Substitutions in a nanobody against a vacuolar ATPase F subunit

The target is the F subunit of a vacuolar H+-transporting two-sector ATPase from Betaproteobacteria: MTGPVYIGDEISAAGWRLTGVRVSTPGPGRETEAFASARGRASLVLVSAAVAARIDAAALSTAAGALTPLMLVLPDPQGEVETPGLAGRLRTQLGLEG

The starting binder is a nanobody (VHH): DVQLVESGGGLVQAGGSLGLSCAASGTITSDNIMGWYRQAPGKQREMVATSGTDGSTKYADSAKGRFTISRDNAKNTVYLQMNSLKPEDTAVYYCNYDEIIDGIYGDSYWGQGTQVTVSS

Structure prediction before any mutation:
């Protein structure tokens, strides 16, 4: 099992890379496979809203009902949704920085 | 980083055939998935076919039976043979490389795209 994995587009992922969180930026049509790969190995799966909208609804429903790993759908950073402080607050809540 | 060099593309009449190829270079991961996507004007980019280093393949419904993806792992090159082409196949075709690190999808890389035009 690895630590948290963030799944998003390249722009949203740039901020998460700076935090040291493992990042996945699947191309269109590969979102469900990337999600499944992360769920099989990660302690927590963070998914941008844009990517989540393209994942098979059945896969999301299964993940939402599962005890582990937790899945969180995060606001899309297109525009202002993803702020620099959000990643830091999540890391602190998860204990990744200290 | 991974660089993708595409070749092929062009104008072909309906019912014809065309072959595309794409070579990956740079920091190549031992496990990866390469494939072809396409985007027609005013439409979203969609998967056409993918091929993993493990020999797995996946095809969009629109490509099944007409298109064949293959790859040469030694050359990190993926090929798309397109047969029985239709005007609806007209699009810019993009090569894609998804790295896989310890079983998890990593970064995704894209080629510049090559135009395929199928005349009626």
């Amino acid at each position: 099992m690895t630590g948290p994995v963030y799944i998003g587009d390249e722009i949203s992922a740039a901020g998460w890379r700076l935090t040291g969180v493992r990042v996945s930026t699947p191309g269109p049509g590969r979102e469900t496979e990337a999600f499944a790969s992360a769920r099989g190995r990660a302690s927590l799966v963070l998914v941008s809203a844009a990517v989540a909208a393209r994942i098979d609804a059945a896969a999301l429903s299964t993940a939402a009902g599962a005890l582990t790993p937790l899945m969180l759908v995060l606001p899309d950073p297109q525009g202002e949704v993803e702020t620099p402080g959000l990643a830091g607050r999540l890391r602190t809540q998860l204990g990744l920085e200290g | 980083d991974v660089q993708l060099v595409e070749s092929g593309g062009g104008l072909v009449q309906a019912g014809g055939s065309l072959g595309l190829s794409c070579a990956a270079s740079g920091t190549i991961t031992s496990d990866n998935i390469m494939g072809w996507y396409r985007q027609a004007p005013g439409k979203q980019r969609e998967m056409v076919a993918t091929s993993g280093t493990d020999g797995s393949t996946k095809y969009a419904d629109s490509a099944k039976g007409r298109f064949t993806i293959s790859r040469d792992n030694a050359k990190n090159t993926v090929y798309l043979q397109m047969n029985s082409l239709k005007p609806e196949d007209t699009a810019v075709y993009y090569c894609n490389y998804d790295e896989i690190i310890d079983g998890i999808y990593g970064d995704s890389y894209w080629g510049q795209g090559t135009q395929v035009t199928v005349s009626s």

The site comprises the target's loop from Arg22 to Gly29, the helix from Arg30 to Arg41, and nearby Val5 and Glu10. The nanobody meets it mostly through CDR3. Numbering is sequential along each chain, not by an antibody scheme. Every structure and effect on binding here is computed rather than measured.

The first variant, D102I+G106F, is predicted to destabilize the starting complex severely. Binder Asp102 and Gly106 make backbone hydrogen bonds to target Arg41 and Thr25, respectively, and the variant has no reliable docked arrangement. A phenyl ring may not fit where the backbones meet, though either substitution could be responsible.

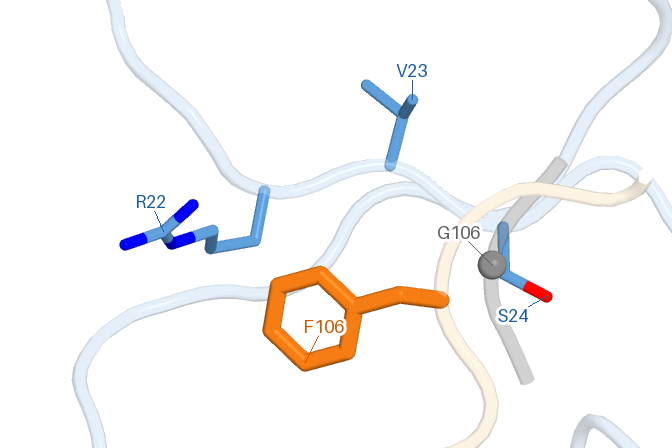
G106F beside target Arg22, Val23 and Ser24, with the old side chain gray, the new one orange and target residues blue. Here and below, any dashes link polar atoms that lie close in one sampled model; some don't hold up in repeat predictions, and the text doesn't count them.

D102N is predicted to destabilize the complex. The amide keeps the backbone hydrogen bond to target Arg41, while binder Tyr37 loses contact with target Arg30. Removing a negative charge near target arginines may be the cost.

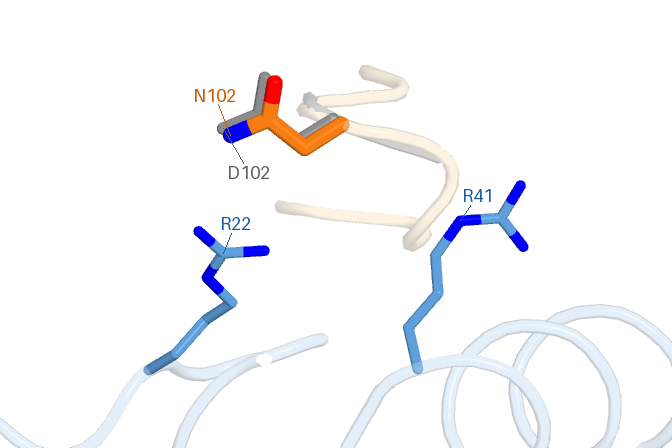
D102N with target Arg22 and Arg41.

For N96Q+G106L, the prediction is strong destabilization. Binder Asn96 only grazes target Arg30, Gly106 bonds to the target backbone, and the variant cannot be placed reliably. Suspicion again falls on replacing the glycine, without isolating it.

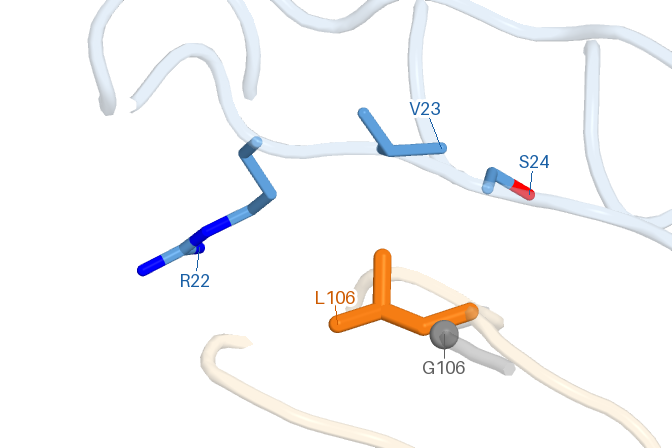
G106L near target Arg22, Val23 and Ser24.

D102R+Y105M is also predicted to destabilize the complex greatly, leaving no dependable binding mode. It puts a positive charge near target Arg41 and removes a ring that lies against target Arg30, Glu33, Ala34 and Ser37. Either could matter.

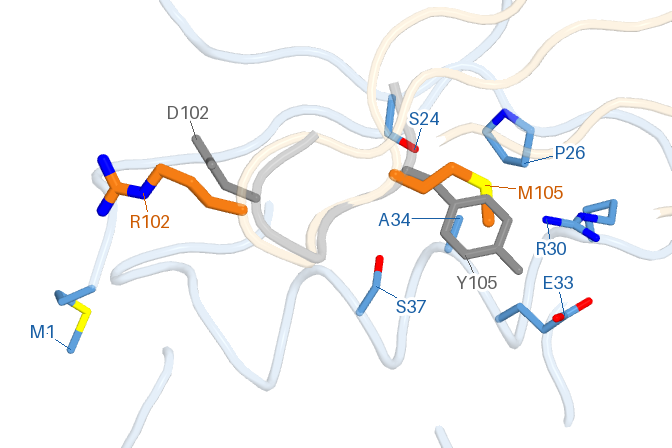
D102R+Y105M with target Ser24, Arg30, Glu33, Ala34 and Ser37.

D98E+D107Y is predicted to stabilize the complex and becomes the current lead. Binder Glu98 keeps the salt bridge to target Arg30. Binder Asp107 pairs with target Arg17 but sits near the like charge of Glu10, whereas tyrosine bonds to the Glu10 backbone and contacts target Glu10, Ala13, Arg17, Val23 and Thr25. Binder Glu99 takes over the Arg17 bridge. Relieved repulsion plausibly helps, as may the longer acid.

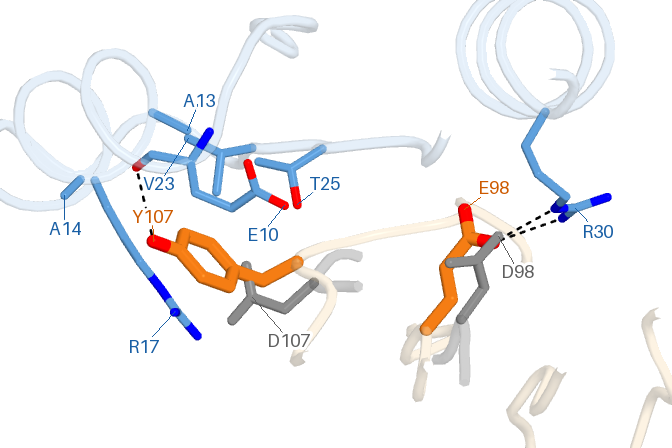
D98E+D107Y among target Glu10, Arg17, Thr25 and Arg30.

Adding I33V+T50W+Y105S is predicted to stabilize the complex further, and all three carry forward. Binder Ile33 and Thr50 hardly reach target Arg30; valine and tryptophan both rest against it, and the indole also covers target Glu33. Binder Ser105 keeps the backbone bonds to target Ser24 and Ser37 and adds a hydroxyl bond to Ser24. Tryptophan seems to take over the surface that tyrosine vacates.

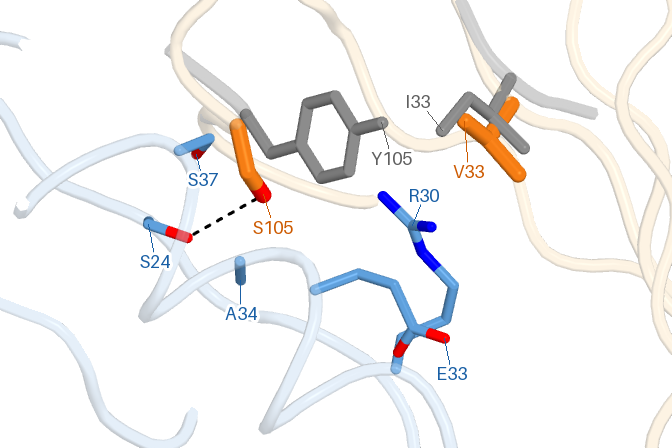
I33V and Y105S with target Ser24, Arg30, Glu33 and Ala34.

S108N leaves predicted stability about the same and is not kept. Asparagine retains one of serine's three hydrogen bonds to target Thr25. New bonds to the target backbone at Pro28 and Gly29 may offset this and the lost contacts with target Arg22.

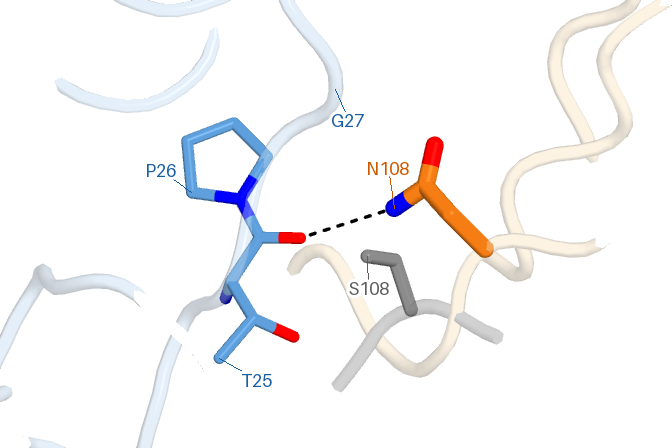
S108N beside target Thr25, Pro26 and Gly27.

I104L is predicted to stabilize the complex and joins the current lead. Both isomers touch target Val5, Ala38 and Arg41, but leucine trades Arg22 for Ser24. Binder Glu98, Tyr37 and Trp50 gain hydrogen bonds to the target backbone at Gly27, Pro28 and Gly29, although two polar links to Arg22 and the hydroxyl bond to Ser24 go. Moving the side chain's branch outward may let the whole interface settle better.

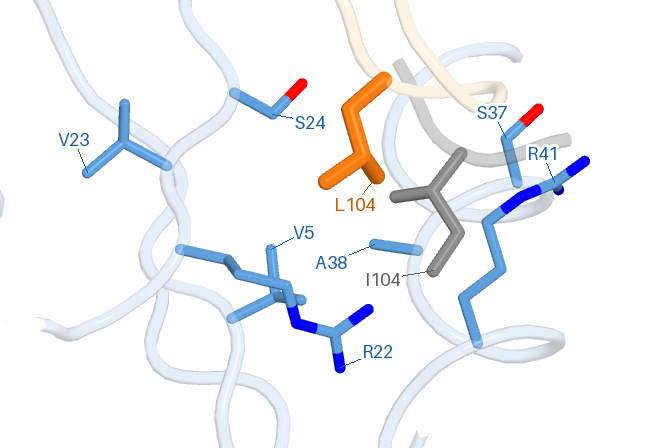
I104L among target Val5, Arg22, Ser24, Ala38 and Arg41.

With E98T+G106E, the complex is predicted to be much less stable. Binder Thr98 loses glutamate's hold on target Gly27 and Arg30, and Glu106 picks up both partners. However, binder Ser105 loses its backbone bonds to target Ser24 and Thr25, suggesting that supplying the acid from here disturbs the backbone pairing.

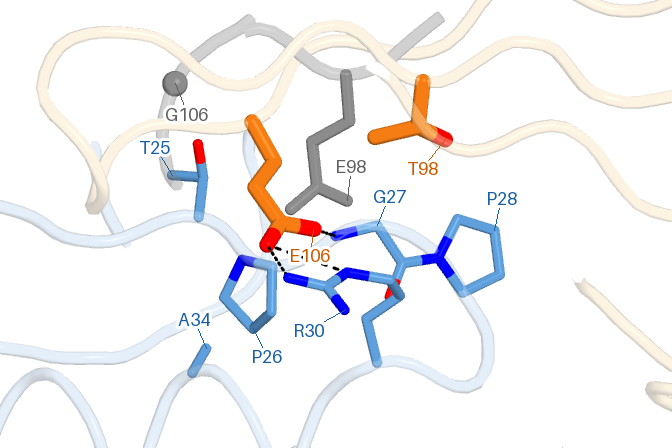
E98T+G106E with target Thr25, Pro26, Gly27 and Arg30.

G103S+L104N+S105L is predicted to destabilize the complex sharply. Binder Ser103 and Asn104 bond to target Ser37, and Leu105 meets target Glu33 and Ala34, but leucine's contacts from position 104 to target Val5 and Ala38 vanish. The nanobody shifts and loses its bonds to target Pro28 and Gly29. A polar amide in a nonpolar patch is one likely contributor.

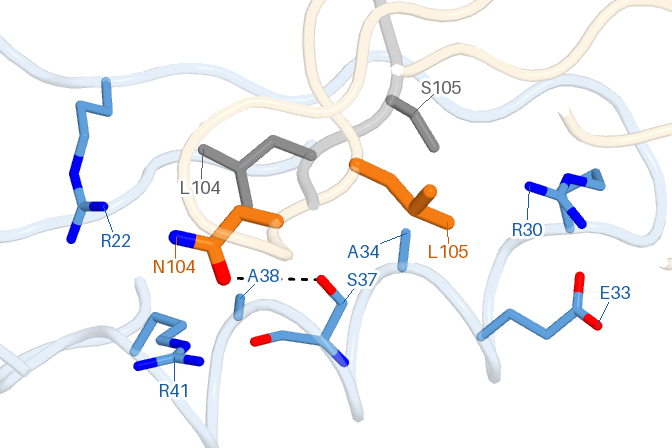
L104N and S105L with target Glu33, Ala34, Ser37 and Arg41.

The reversion E98D is predicted to destabilize the complex. Aspartate keeps the bond to target Gly27 and the bridge to Arg30 but no longer lies against that arginine, and binder Met47 leaves target Gly29. Glutamate's extra methylene appears useful beyond the charge.

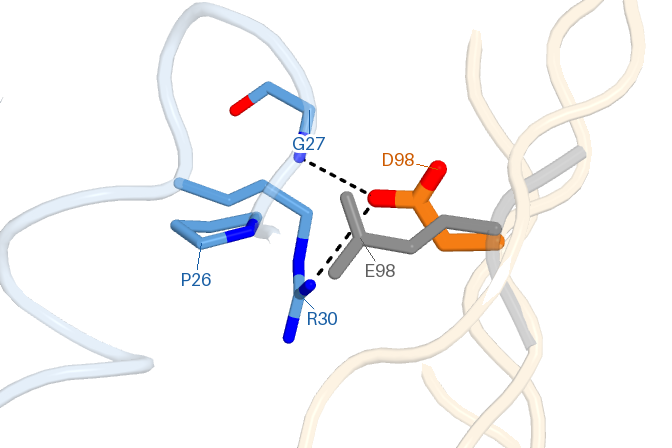
E98D beside target Pro26, Gly27 and Arg30.

G103I+L104F lowers predicted stability. Isoleucine presses on target Ser37 and Arg41, which glycine only brushes, and phenylalanine adds target Arg22 to leucine's partners. Binder Asp102 swaps its backbone bond to Arg41 for a salt bridge. The richer contacts do not explain the result; crowding or lost glycine flexibility might.

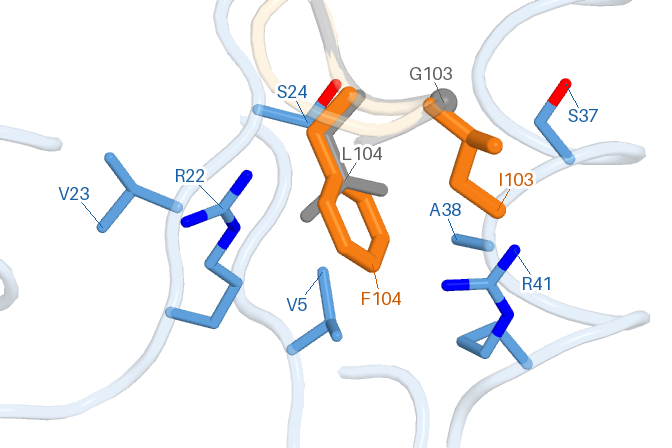
G103I+L104F among target Val5, Arg22, Ser37 and Arg41.

Y107R makes no appreciable difference to predicted stability, so tyrosine stays. In the current lead its ring rests only on target Glu10. Arginine scarcely reaches that residue and forms no salt bridge despite the opposite charge.

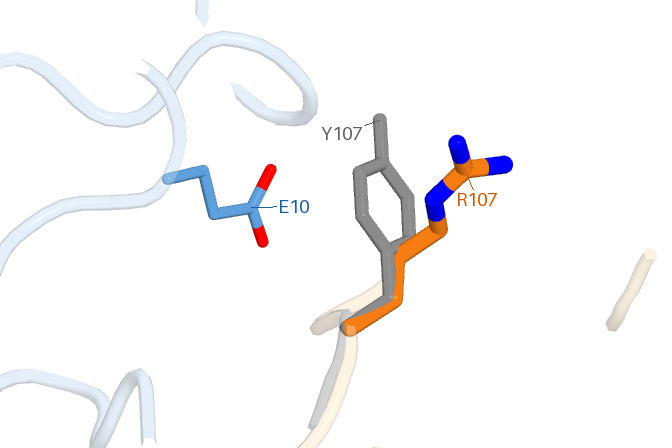
Y107R near target Glu10, with the old binder overlaid on the new pose.

Restoring three starting residues with E98D+L104I+S105Y is predicted to destabilize the complex heavily. Binder Asp98 keeps its salt bridge, Ile104 returns to target Arg22, and Tyr105 reclaims target Arg30 and Glu33. The nanobody shifts, and its Trp50 loses target Gly29 and Glu33. The two aromatic rings may be competing for one surface.

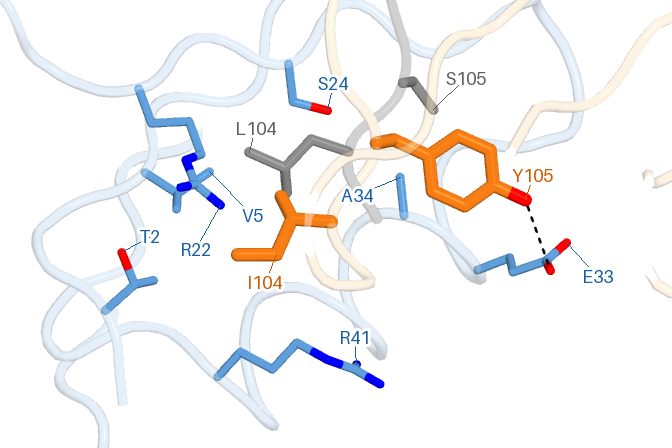
L104I and S105Y with target Val5, Arg22, Glu33 and Ala34.

For W50T+S105P, destabilization is predicted. Threonine gives up the indole's bond to target Gly29 and its cover over Arg30 and Glu33. Proline keeps the bond to target Ser24 but, having no backbone NH, loses the one to Thr25. Both losses could count.

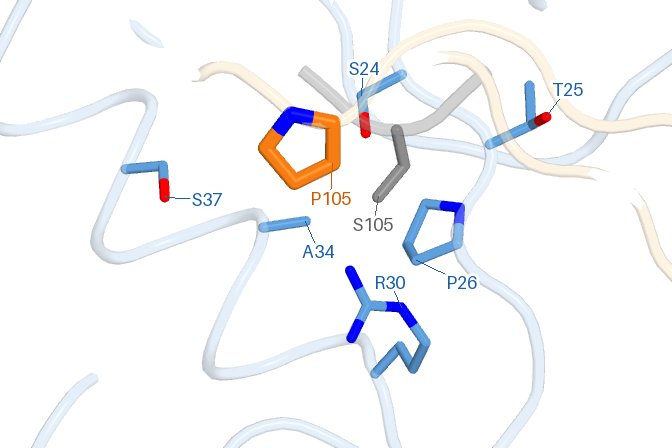
S105P with target Ser24, Thr25, Ala34 and Ser37.

V33Y is predicted to destabilize the complex by a wide margin. Tyrosine contacts target Arg30 just as valine does, so the contacts offer no clear explanation. The ring may be too bulky here.

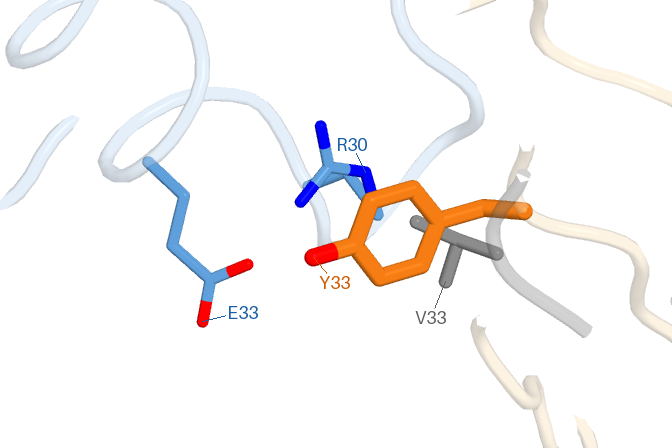
V33Y beside target Arg30 and Glu33.

Predicted stability is essentially unchanged by Y107V, which is not retained. Valine nearly loses tyrosine's contact with target Glu10, suggesting that the ring contributes little in the current lead.

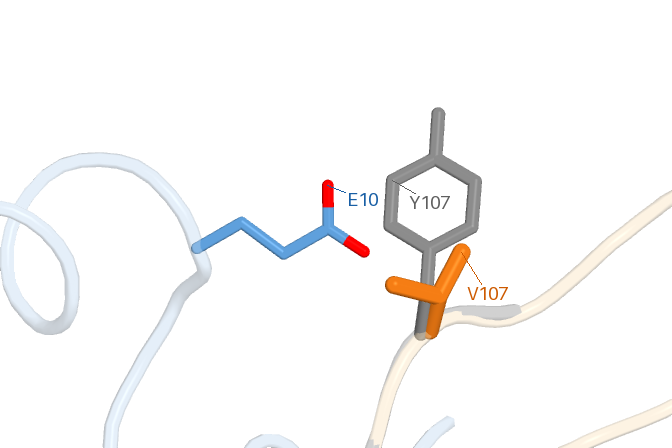
Y107V near target Glu10.

S105K is predicted to destabilize the complex strongly. The backbone bonds to target Ser24 and Thr25 survive, but lysine reaches Glu33 and Ala34 and brings its positive charge close to target Arg30. Binder Val33 loses that arginine and Tyr37 loses target Pro28, consistent with repulsion and crowding.

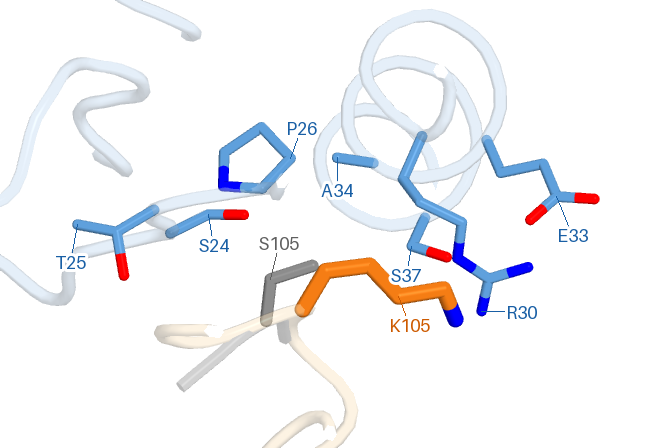
S105K among target Ser24, Thr25, Arg30 and Glu33.

The best design carries I33V+T50W+D98E+I104L+Y105S+D107Y, and its confidently modelled complex is predicted to be far more stable than the starting one: DVQLVESGGGLVQAGGSLGLSCAASGTITSDNVMGWYRQAPGKQREMVAWSGTDGSTKYADSAKGRFTISRDNAKNTVYLQMNSLKPEDTAVYYCNYEEIIDGLSGYSYWGQGTQVTVSS

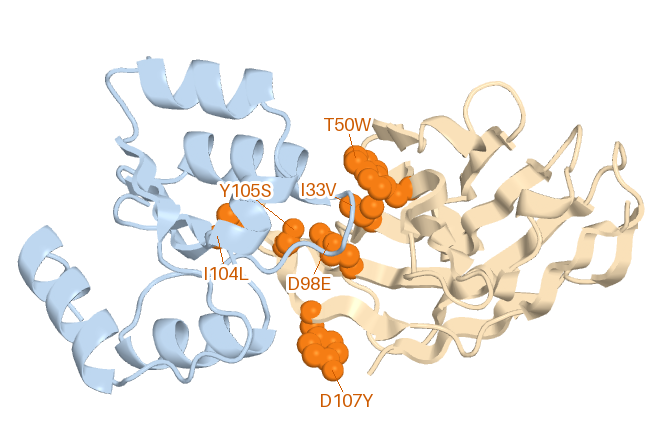
The final complex, with the target pale blue, the binder pale orange and side chains that differ from the start as orange spheres.

The predictions favor a binder that surrounds target Arg30, with glutamate at 98 for charge and reach, a compact nonpolar residue at 33, and tryptophan at 50 paired with a small serine at 105. Leucine at 104 best suits the patch around target Val5 and Ala38. The binder backbone at 105 and 106 holds target Ser24 and Thr25, while binder Tyr37, Trp50 and Glu98 bond to the loop beyond and Lys58 pairs with target Glu33.

They also favor keeping binder Asp102 and probably Gly103 and Gly106, though neither glycine is replaced alone. Binder position 107 tolerates quite different side chains, and 108 accepts asparagine. The things to avoid appear to be positive charge near target Arg30, bulk at binder positions 33 and 106, a large residue at 105 alongside Trp50, and a polar one at 104.